Substitutions in a minibinder against TusD

The target is the sulfurtransferase complex subunit TusD from Buchnera aphidicola.

Target sequence: MIYTIIVMGSIYGTENAISAFLFSSFLLKIRKNNINNIFFYCDGVLNGNKMFYIAKDEHNLIDSWYYLSKEFSINLNICSSAAYRRGVIDDDMALDLGFLHGNLHSAFKLTGLGTLVKSIFSSDRVVQF

Starting minibinder, 63 residues: NEREKYKKIKKKIKEASKINEKHKEIFDMMIKILERYLKKELDPGGLEFLFDIFEEVIEELVQ

The two are predicted to dock like this:
């Protein structure tokens, strides 16, 4: 069973992103299903903002995404247009804007909505958070 | 209703495909995804977001 996971909620303000992480972890660790793409869209692009202040007693969801991605070799793709509109930029865009560095966490890759379409096409199930 | 939304989005995809031949493969995939959904061969978790996302894909790729 191959899944595409779509995350539309930020790390703060809703439970959508933590639910997506827990569900993805369950699929990979317990059910042993495959995830071909975890795609971040709308406010979900904020999961890739490395500049969030996370208190030490809070769950660090961005680090959790990173470790899940590394353990299972799962791509964490962020919609570039949605990211730019929400102030999440990579180093290339930062240079174009006159900054030294972007705020995109290194675990995430900016891509287009065409990548999402290809991911859904190759999947048995699509789950949106 | 879903059937009307499906007809509208399918028509938009076909028109977009005629205008922008560069992305024809993506548009063809979108139609096949919708057909798999209607045949219940794709788990229907979140059909309304699928239609909304496809509207935005069309806008992005036609521009």
């Amino acid at each position: 069973m191959i899944y595409t996971i779509i995350v539309m909620g930020s790390i703060y303000g809703t439970e959508n992103a933590i639910s997506a992480f827990l569900f993805s972890s369950f699929l990979l660790k317990i059910r042993k299903n495959n995830i071909n793409n975890i795609f971040f869209y709308c406010d979900g692009v904020l999961n890739g903002n490395k500049m969030f202040y996370i208190a030490k007693d809070e769950h660090n969801l961005i680090d959790s995404w990173y470790y899940l991605s590394k353990e299972f070799s799962i791509n964490l793709n962020i919609c570039s247009s949605a990211a730019y509109r929400r102030g999440v930029i990579d180093d290339d865009m930062a240079l174009d804007l006159g900054f030294l560095h972007g705020n995109l966490h290194s675990a995430f890759k900016l891509t287009g909505l065409g990548t999402l379409v290809k991911s859904i096409f190759s999947s048995d199930r699509v789950v949106q958070f | 209703n879903e059937r009307e939304k499906y007809k509208k989005i399918k028509k938009k995809i076909k028109e977009a495909s005629k205008i922008n031949e560069k992305h024809k493969e993506i548009f063809d995939m979108m139609i096949k995804i919708l057909e798999r959904y209607l045949k219940k061969e794709l788990d229907p978790g979140g059909l309304e977001f699928l239609f909304d996302i496809f509207e935005e894909v069309i806008e992005e790729l036609v521009q």

All structures and effects described here come from computation, and none from experiment.

The first variant changes L to I at position 42 of the binder, which strengthens the predicted association relative to the starting design. In this loop position, leucine lies against target D124 and V126, whereas isoleucine lies against R125. The two are equal in size and similarly hydrophobic, so the gain probably comes from shape. This variant becomes the reference, the best design so far, on which further substitutions are made.

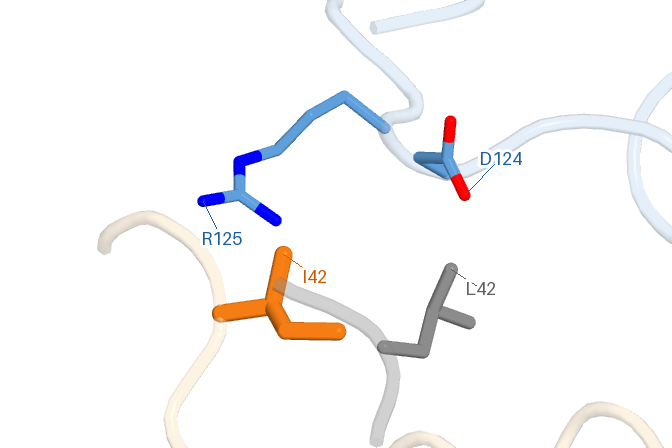
L to I at position 42 near target D124 and R125, with the old binder laid onto the new pose, the old side chain gray, the new one orange and target residues blue. These views use one predicted model apiece and draw its polar contacts as dashes; some don't hold up in repeat predictions, and the text doesn't count them.

A variant combining M to V at position 30, R to I at 36, I to E at 42 and F to Q at 54 is predicted to be a much weaker binder than the reference. It has no reliable bound model. In the reference, binder M30 covers target V117, R36 hydrogen-bonds to the backbone of target F121, I42 meets target R125, and F54 grazes target V117 and I120. Losing a hydrogen-bond donor and making two hydrophobic positions polar could both hurt, but the effects cannot be separated.

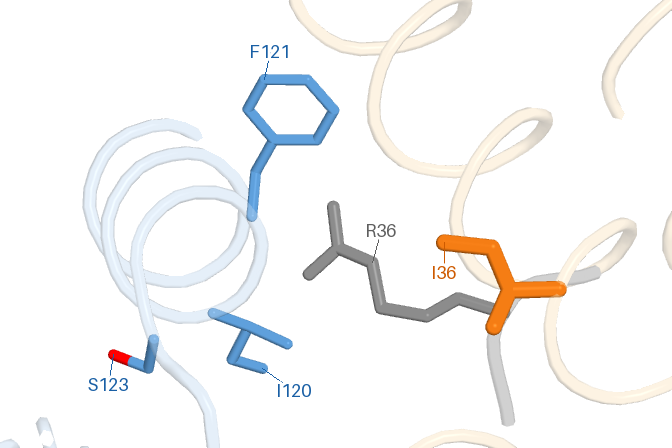
R to I at position 36, laid onto the earlier design's pose, with target I120, F121 and S123.

As a result of D to V at position 43, predicted affinity decreases. The loop aspartate only brushes target R125 and V126 in this reference, while valine packs against R125. That packing may not make up for removing a negative charge beside an arginine, and the reference keeps D43.

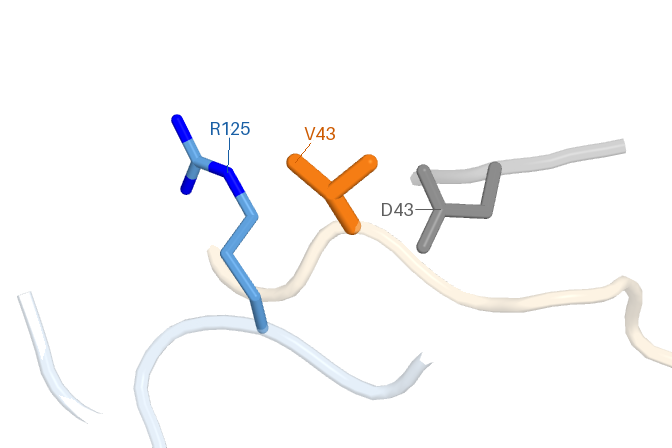
D to V at position 43 beside target R125, with the old binder laid onto the new pose.

Relative to the reference, R to T at position 36 weakens the modelled association. Arginine reaches from the binder's second helix to hydrogen-bond with the backbone of target F121. Threonine makes no consistent contact, presumably because it is too short to span the gap, so R36 stays.

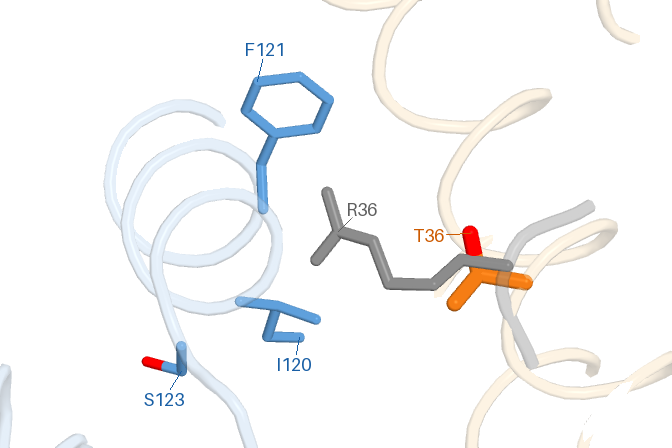
R to T at position 36, with target I120, F121 and S123.

With M to P at position 30, the design is expected to be a much weaker binder. Methionine rests on target V117, while the proline variant cannot be placed on the target with confidence. Proline lacks the backbone amide hydrogen that a helix relies on, so it probably distorts the second helix as well as removing a hydrophobic contact. It is discarded.

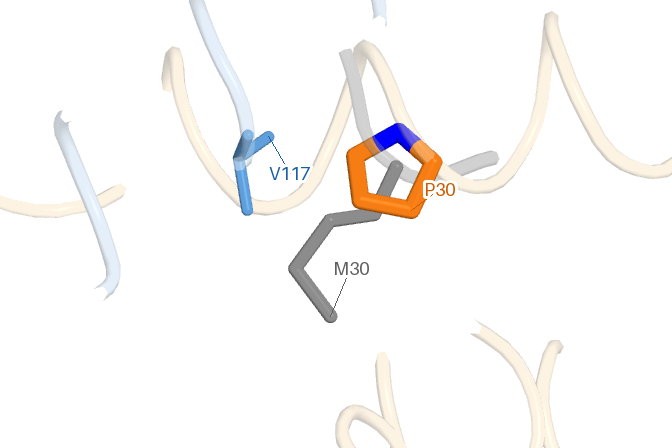
M to P at position 30, laid onto the earlier design's pose, with target V117.

On substituting I to M at position 33, computed affinity falls sharply. Isoleucine, also on the second helix, sits against target I120 and F121, and the variant yields no dependable pose to compare. Methionine is hydrophobic too, which suggests that this patch prefers a compact, branched side chain to a long, flexible one. I33 is retained.

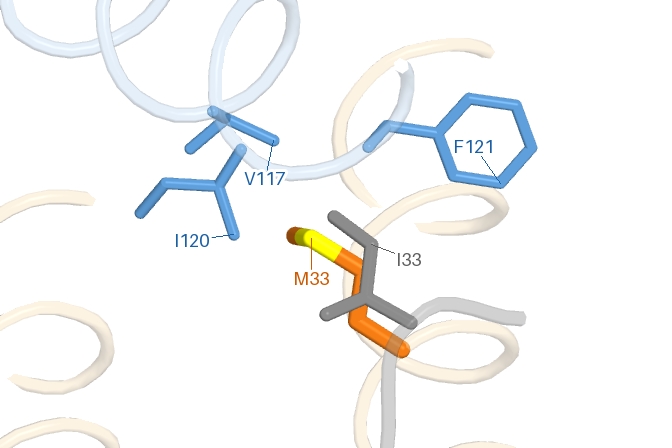
I to M at position 33, with target V117, I120 and F121.

Changing P to V at position 44 strengthens the predicted association. The loop proline has no lasting contact with the target, whereas valine packs against target V126, and binder I42 gains contacts with target I120, S123 and D124. Releasing proline's backbone constraint may let the loop settle along the target strand. This variant becomes the reference.

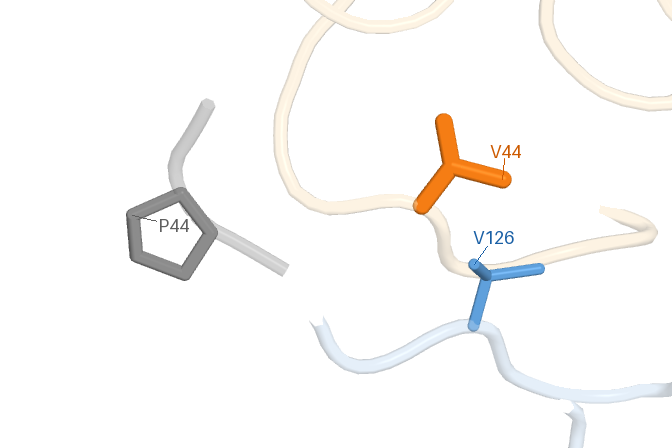
P to V at position 44 beside target V126, with the old binder laid onto the new pose.

The variant with G to N at position 46 and F to L at position 51 is a stronger binder in the prediction. Asparagine lightly touches target Q128, where glycine had no regular contact, and neither residue at position 51, in the third helix, engages the target steadily. Binder E60 also loses its hydrogen bond and packing with target L113, so the contacts do not explain the gain. Both substitutions are carried forward.

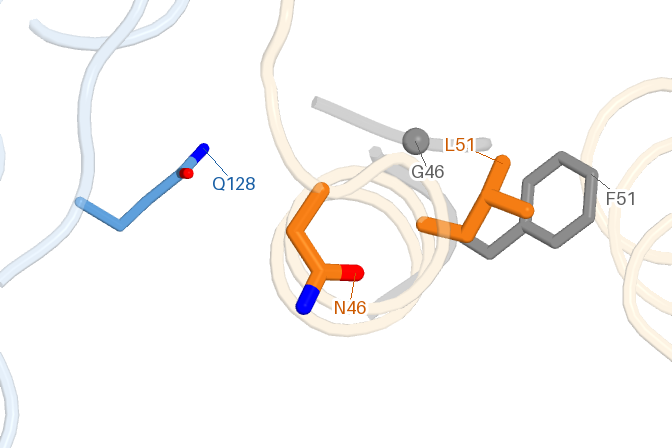
G to N at position 46 and F to L at position 51, with target Q128.

As a result of M to F at position 29, I to L at 33, V to L at 44 and F to N at 54, predicted affinity drops steeply. In the reference, binder M29 lies on target K118 and F121, and I33 on target I120 and F121, while V44 and F54 skim target V126 and V117 respectively. The variant's placement is too uncertain to assign contacts. The earlier methionine result makes position 33 a suspect, but any of the four could contribute, and none is kept.

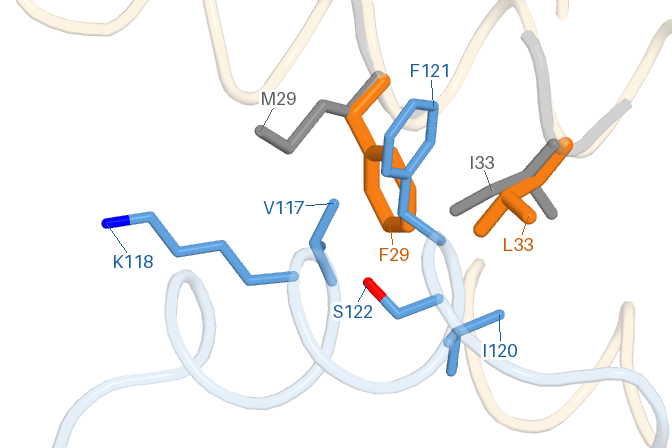
M to F at position 29 and I to L at position 33, laid onto the earlier design's pose, with target V117, K118, I120, F121 and S122.

Compared with the reference, I to T at position 26 weakens the computed association. Isoleucine on the second helix covers target V117 and K118, while threonine reaches only V117. The smaller, more polar side chain is probably a poorer match for valine and the aliphatic stem of lysine. The reference is unchanged.

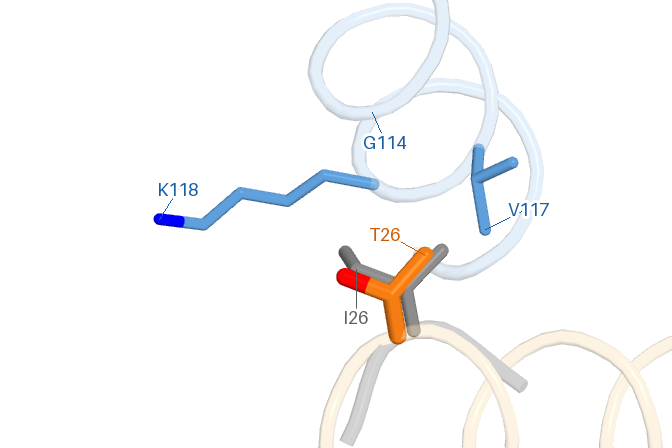
I to T at position 26, with target G114, V117 and K118.

With E to D at position 56, the design is predicted to be a stronger binder. Glutamate on the third helix makes only glancing contact with target Y41 and L113, whereas aspartate hydrogen-bonds to Y41. Binder E60 also recovers its packing on target L113 and its bond to that residue's backbone. The charge is the same, so the shorter side chain seems to position the carboxylate better. D56 joins the reference.

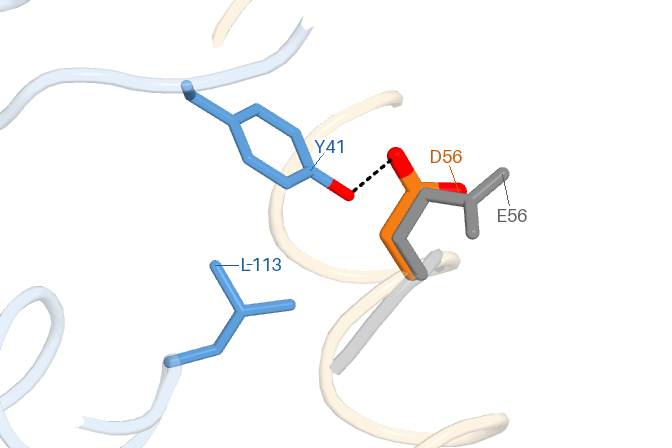
E to D at position 56, with target Y41 and L113.

Following E to F at position 41 and V to Y at position 57, modelled affinity decreases greatly. Binder position 41 scarcely reaches target D124 in either form. Tyrosine keeps valine's contacts with target L113 and V117, and adds packing on G114 and a hydrogen bond to its backbone. Binder M29 and I33 gain contact with target V117, and I42 with target V126, but I26 loses target G114 and E60 loses its hold on target L113. The bulky ring may shift the helices, though it is not tested alone. The pair is dropped.

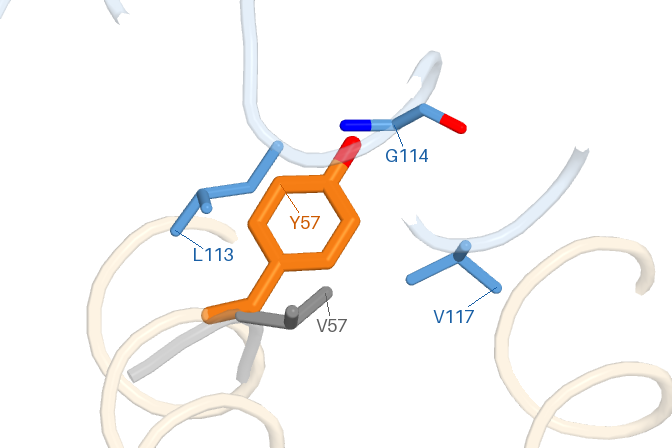
V to Y at position 57, with target L113, G114 and V117.

Together, M to Q at position 30, V to G at 44, N to H at 46 and F to V at 49 weaken the predicted association. Binder Q30 still meets target V117, G44 remains marginal at target V126, and V49 keeps target M8 and Q128 but loses I6. Binder H46 and G45 gain backbone hydrogen bonds to target Q128 and V126 respectively, and D56 gains packing on target Y41. However, binder I42 comes away from target I120, S123 and D124. The lost packing may outweigh the new bonds, and the reference stands.

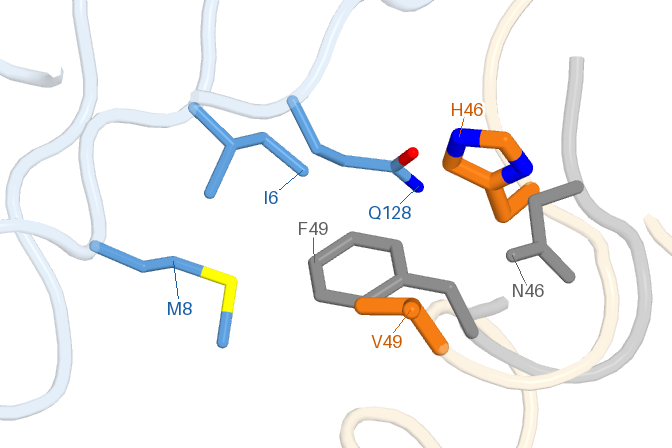
F to V at position 49 and N to H at position 46, with target I6, M8 and Q128.

The variant with E to V at position 41 is computed to be a weaker binder and is set aside. Both side chains make only faint contact with target D124, so the contacts offer no explanation.

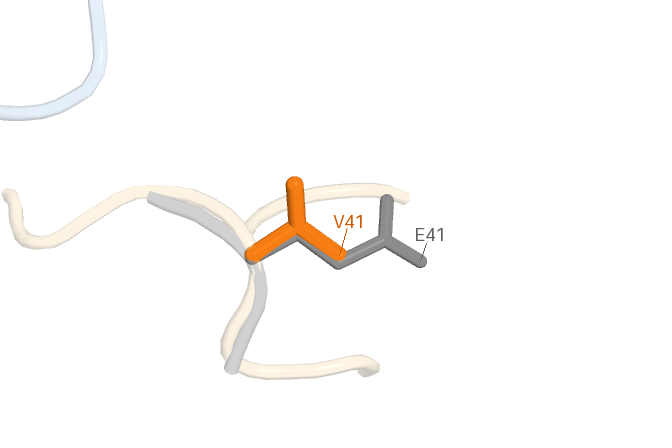
E to V at position 41, with no target residue close enough to draw.

As a result of V to Y at position 44, expected affinity falls a long way. Valine only grazes target V126 in the current reference. Tyrosine packs against both V126 and I120 of the target, while binder I42 loses its own contact with I120. The large ring may crowd its neighbour and disturb the loop's fit, and V44 is kept.

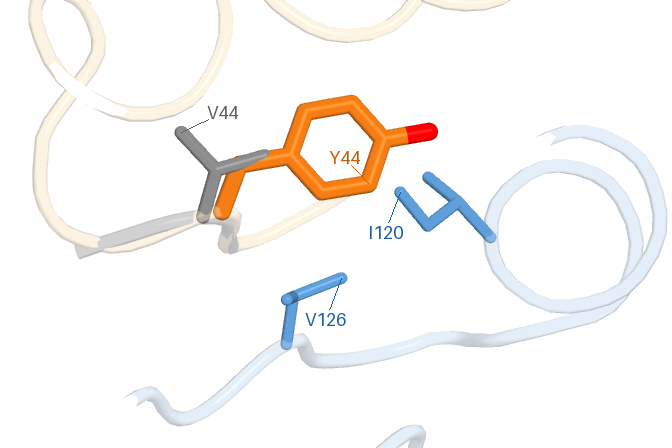
V to Y at position 44, with target I120 and V126.

Relative to the reference, D to N at position 43 with E to L at position 60 greatly weakens the modelled association. Asparagine preserves the backbone hydrogen bonds to target D124 and V126 and the packing on R125, but loses the salt bridge to R125. Leucine gives up glutamate's hydrogen bonds to target S81 and the L113 backbone, and hardly contacts L113. Either loss could matter, and a new backbone bond from binder G45 to target V126 does not compensate. Neither substitution is adopted.

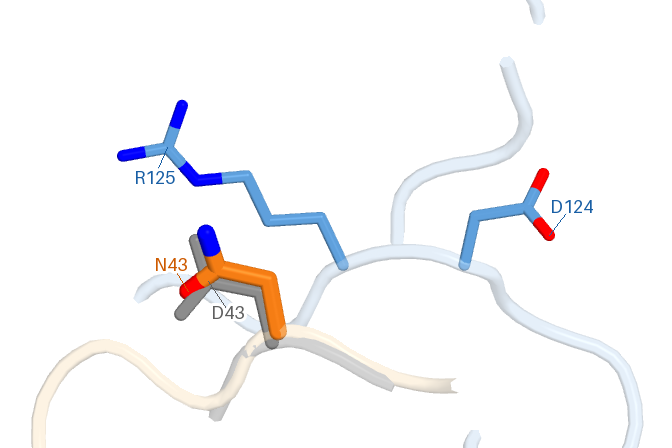
D to N at position 43, with target D124 and R125.

A variant combining K to Q at position 32, D to V at 43, G to S at 45 and F to G at 49 is predicted to be a stronger binder. Glutamine lies on target F121 as lysine did. Valine loses the salt bridge to target R125 but still packs there and keeps the backbone bonds to D124 and V126. Where binder G45 only brushed target V126, serine pairs with it backbone to backbone, hydrogen-bonds through its side chain to the backbone of target V126 and Q128, and packs against V127.

Binder G49 gives up phenylalanine's packing on target I6, M8 and Q128, leaving a slight touch on Q128. Binder I53, N46 and I42 gain packing on target I6, Q128 and V126 respectively, while I42 loses target I120 and E60 loses its bond to the target L113 backbone. Serine is a plausible source of the gain, especially as V43 alone was unfavorable earlier, but no variant isolates it. All four are kept.

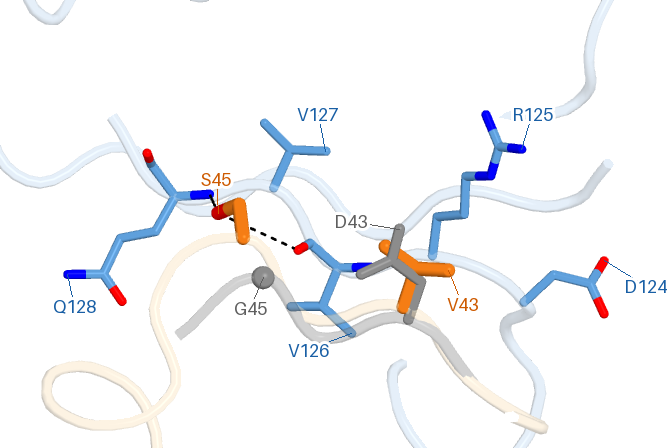
D to V at position 43 and G to S at position 45, with target D124, R125, V126, V127 and Q128.

This last variant is the best overall, with a confidently modelled interface and much stronger predicted binding than the start. It carries Q32, I42, V43, V44, S45, N46, G49, L51 and D56.

Final sequence: NEREKYKKIKKKIKEASKINEKHKEIFDMMIQILERYLKKEIVVSNLEGLLDIFEDVIEELVQ

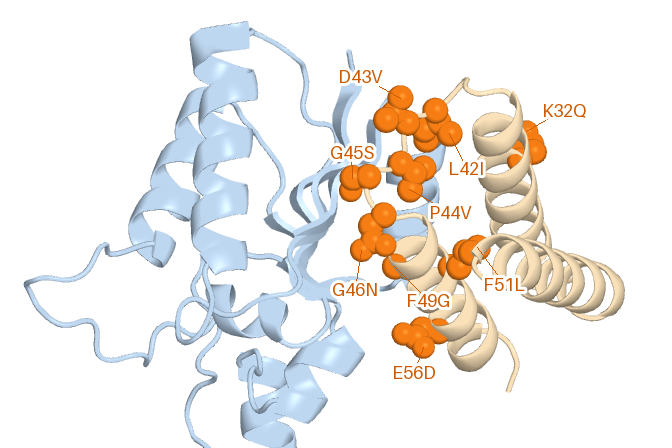
The whole final complex, with the target pale blue, the binder pale orange and side chains that differ from the start as orange spheres.

The predictions favor a hydrophobic binder face against the target helix from L113 to F121, supplied by I26, M29, M30, I33 and V57. Single substitutions support isoleucine at 26 and 33, and a long hydrogen-bond donor, arginine, at 36. On the third helix, binder I53 covers target I6 and Y41, aspartate suits Y41 better than glutamate at position 56, and binder E60 lies against target L113.

Along target D124 to Q128, the predictions favor a binder loop that pairs with the backbone through positions 43 and 45, with isoleucine at 42, valine at 44 and, on evidence from combined substitutions, small polar residues at 45 and 46. The salt bridge at 43 and the aromatic ring at 49 are dispensable in that setting. The predictions disfavor proline at 30, threonine at 26 or 36, methionine at 33, valine at 41 and tyrosine at 44. Tyrosine at 57 and leucine at 60 are also suspect, though each appears only alongside another substitution.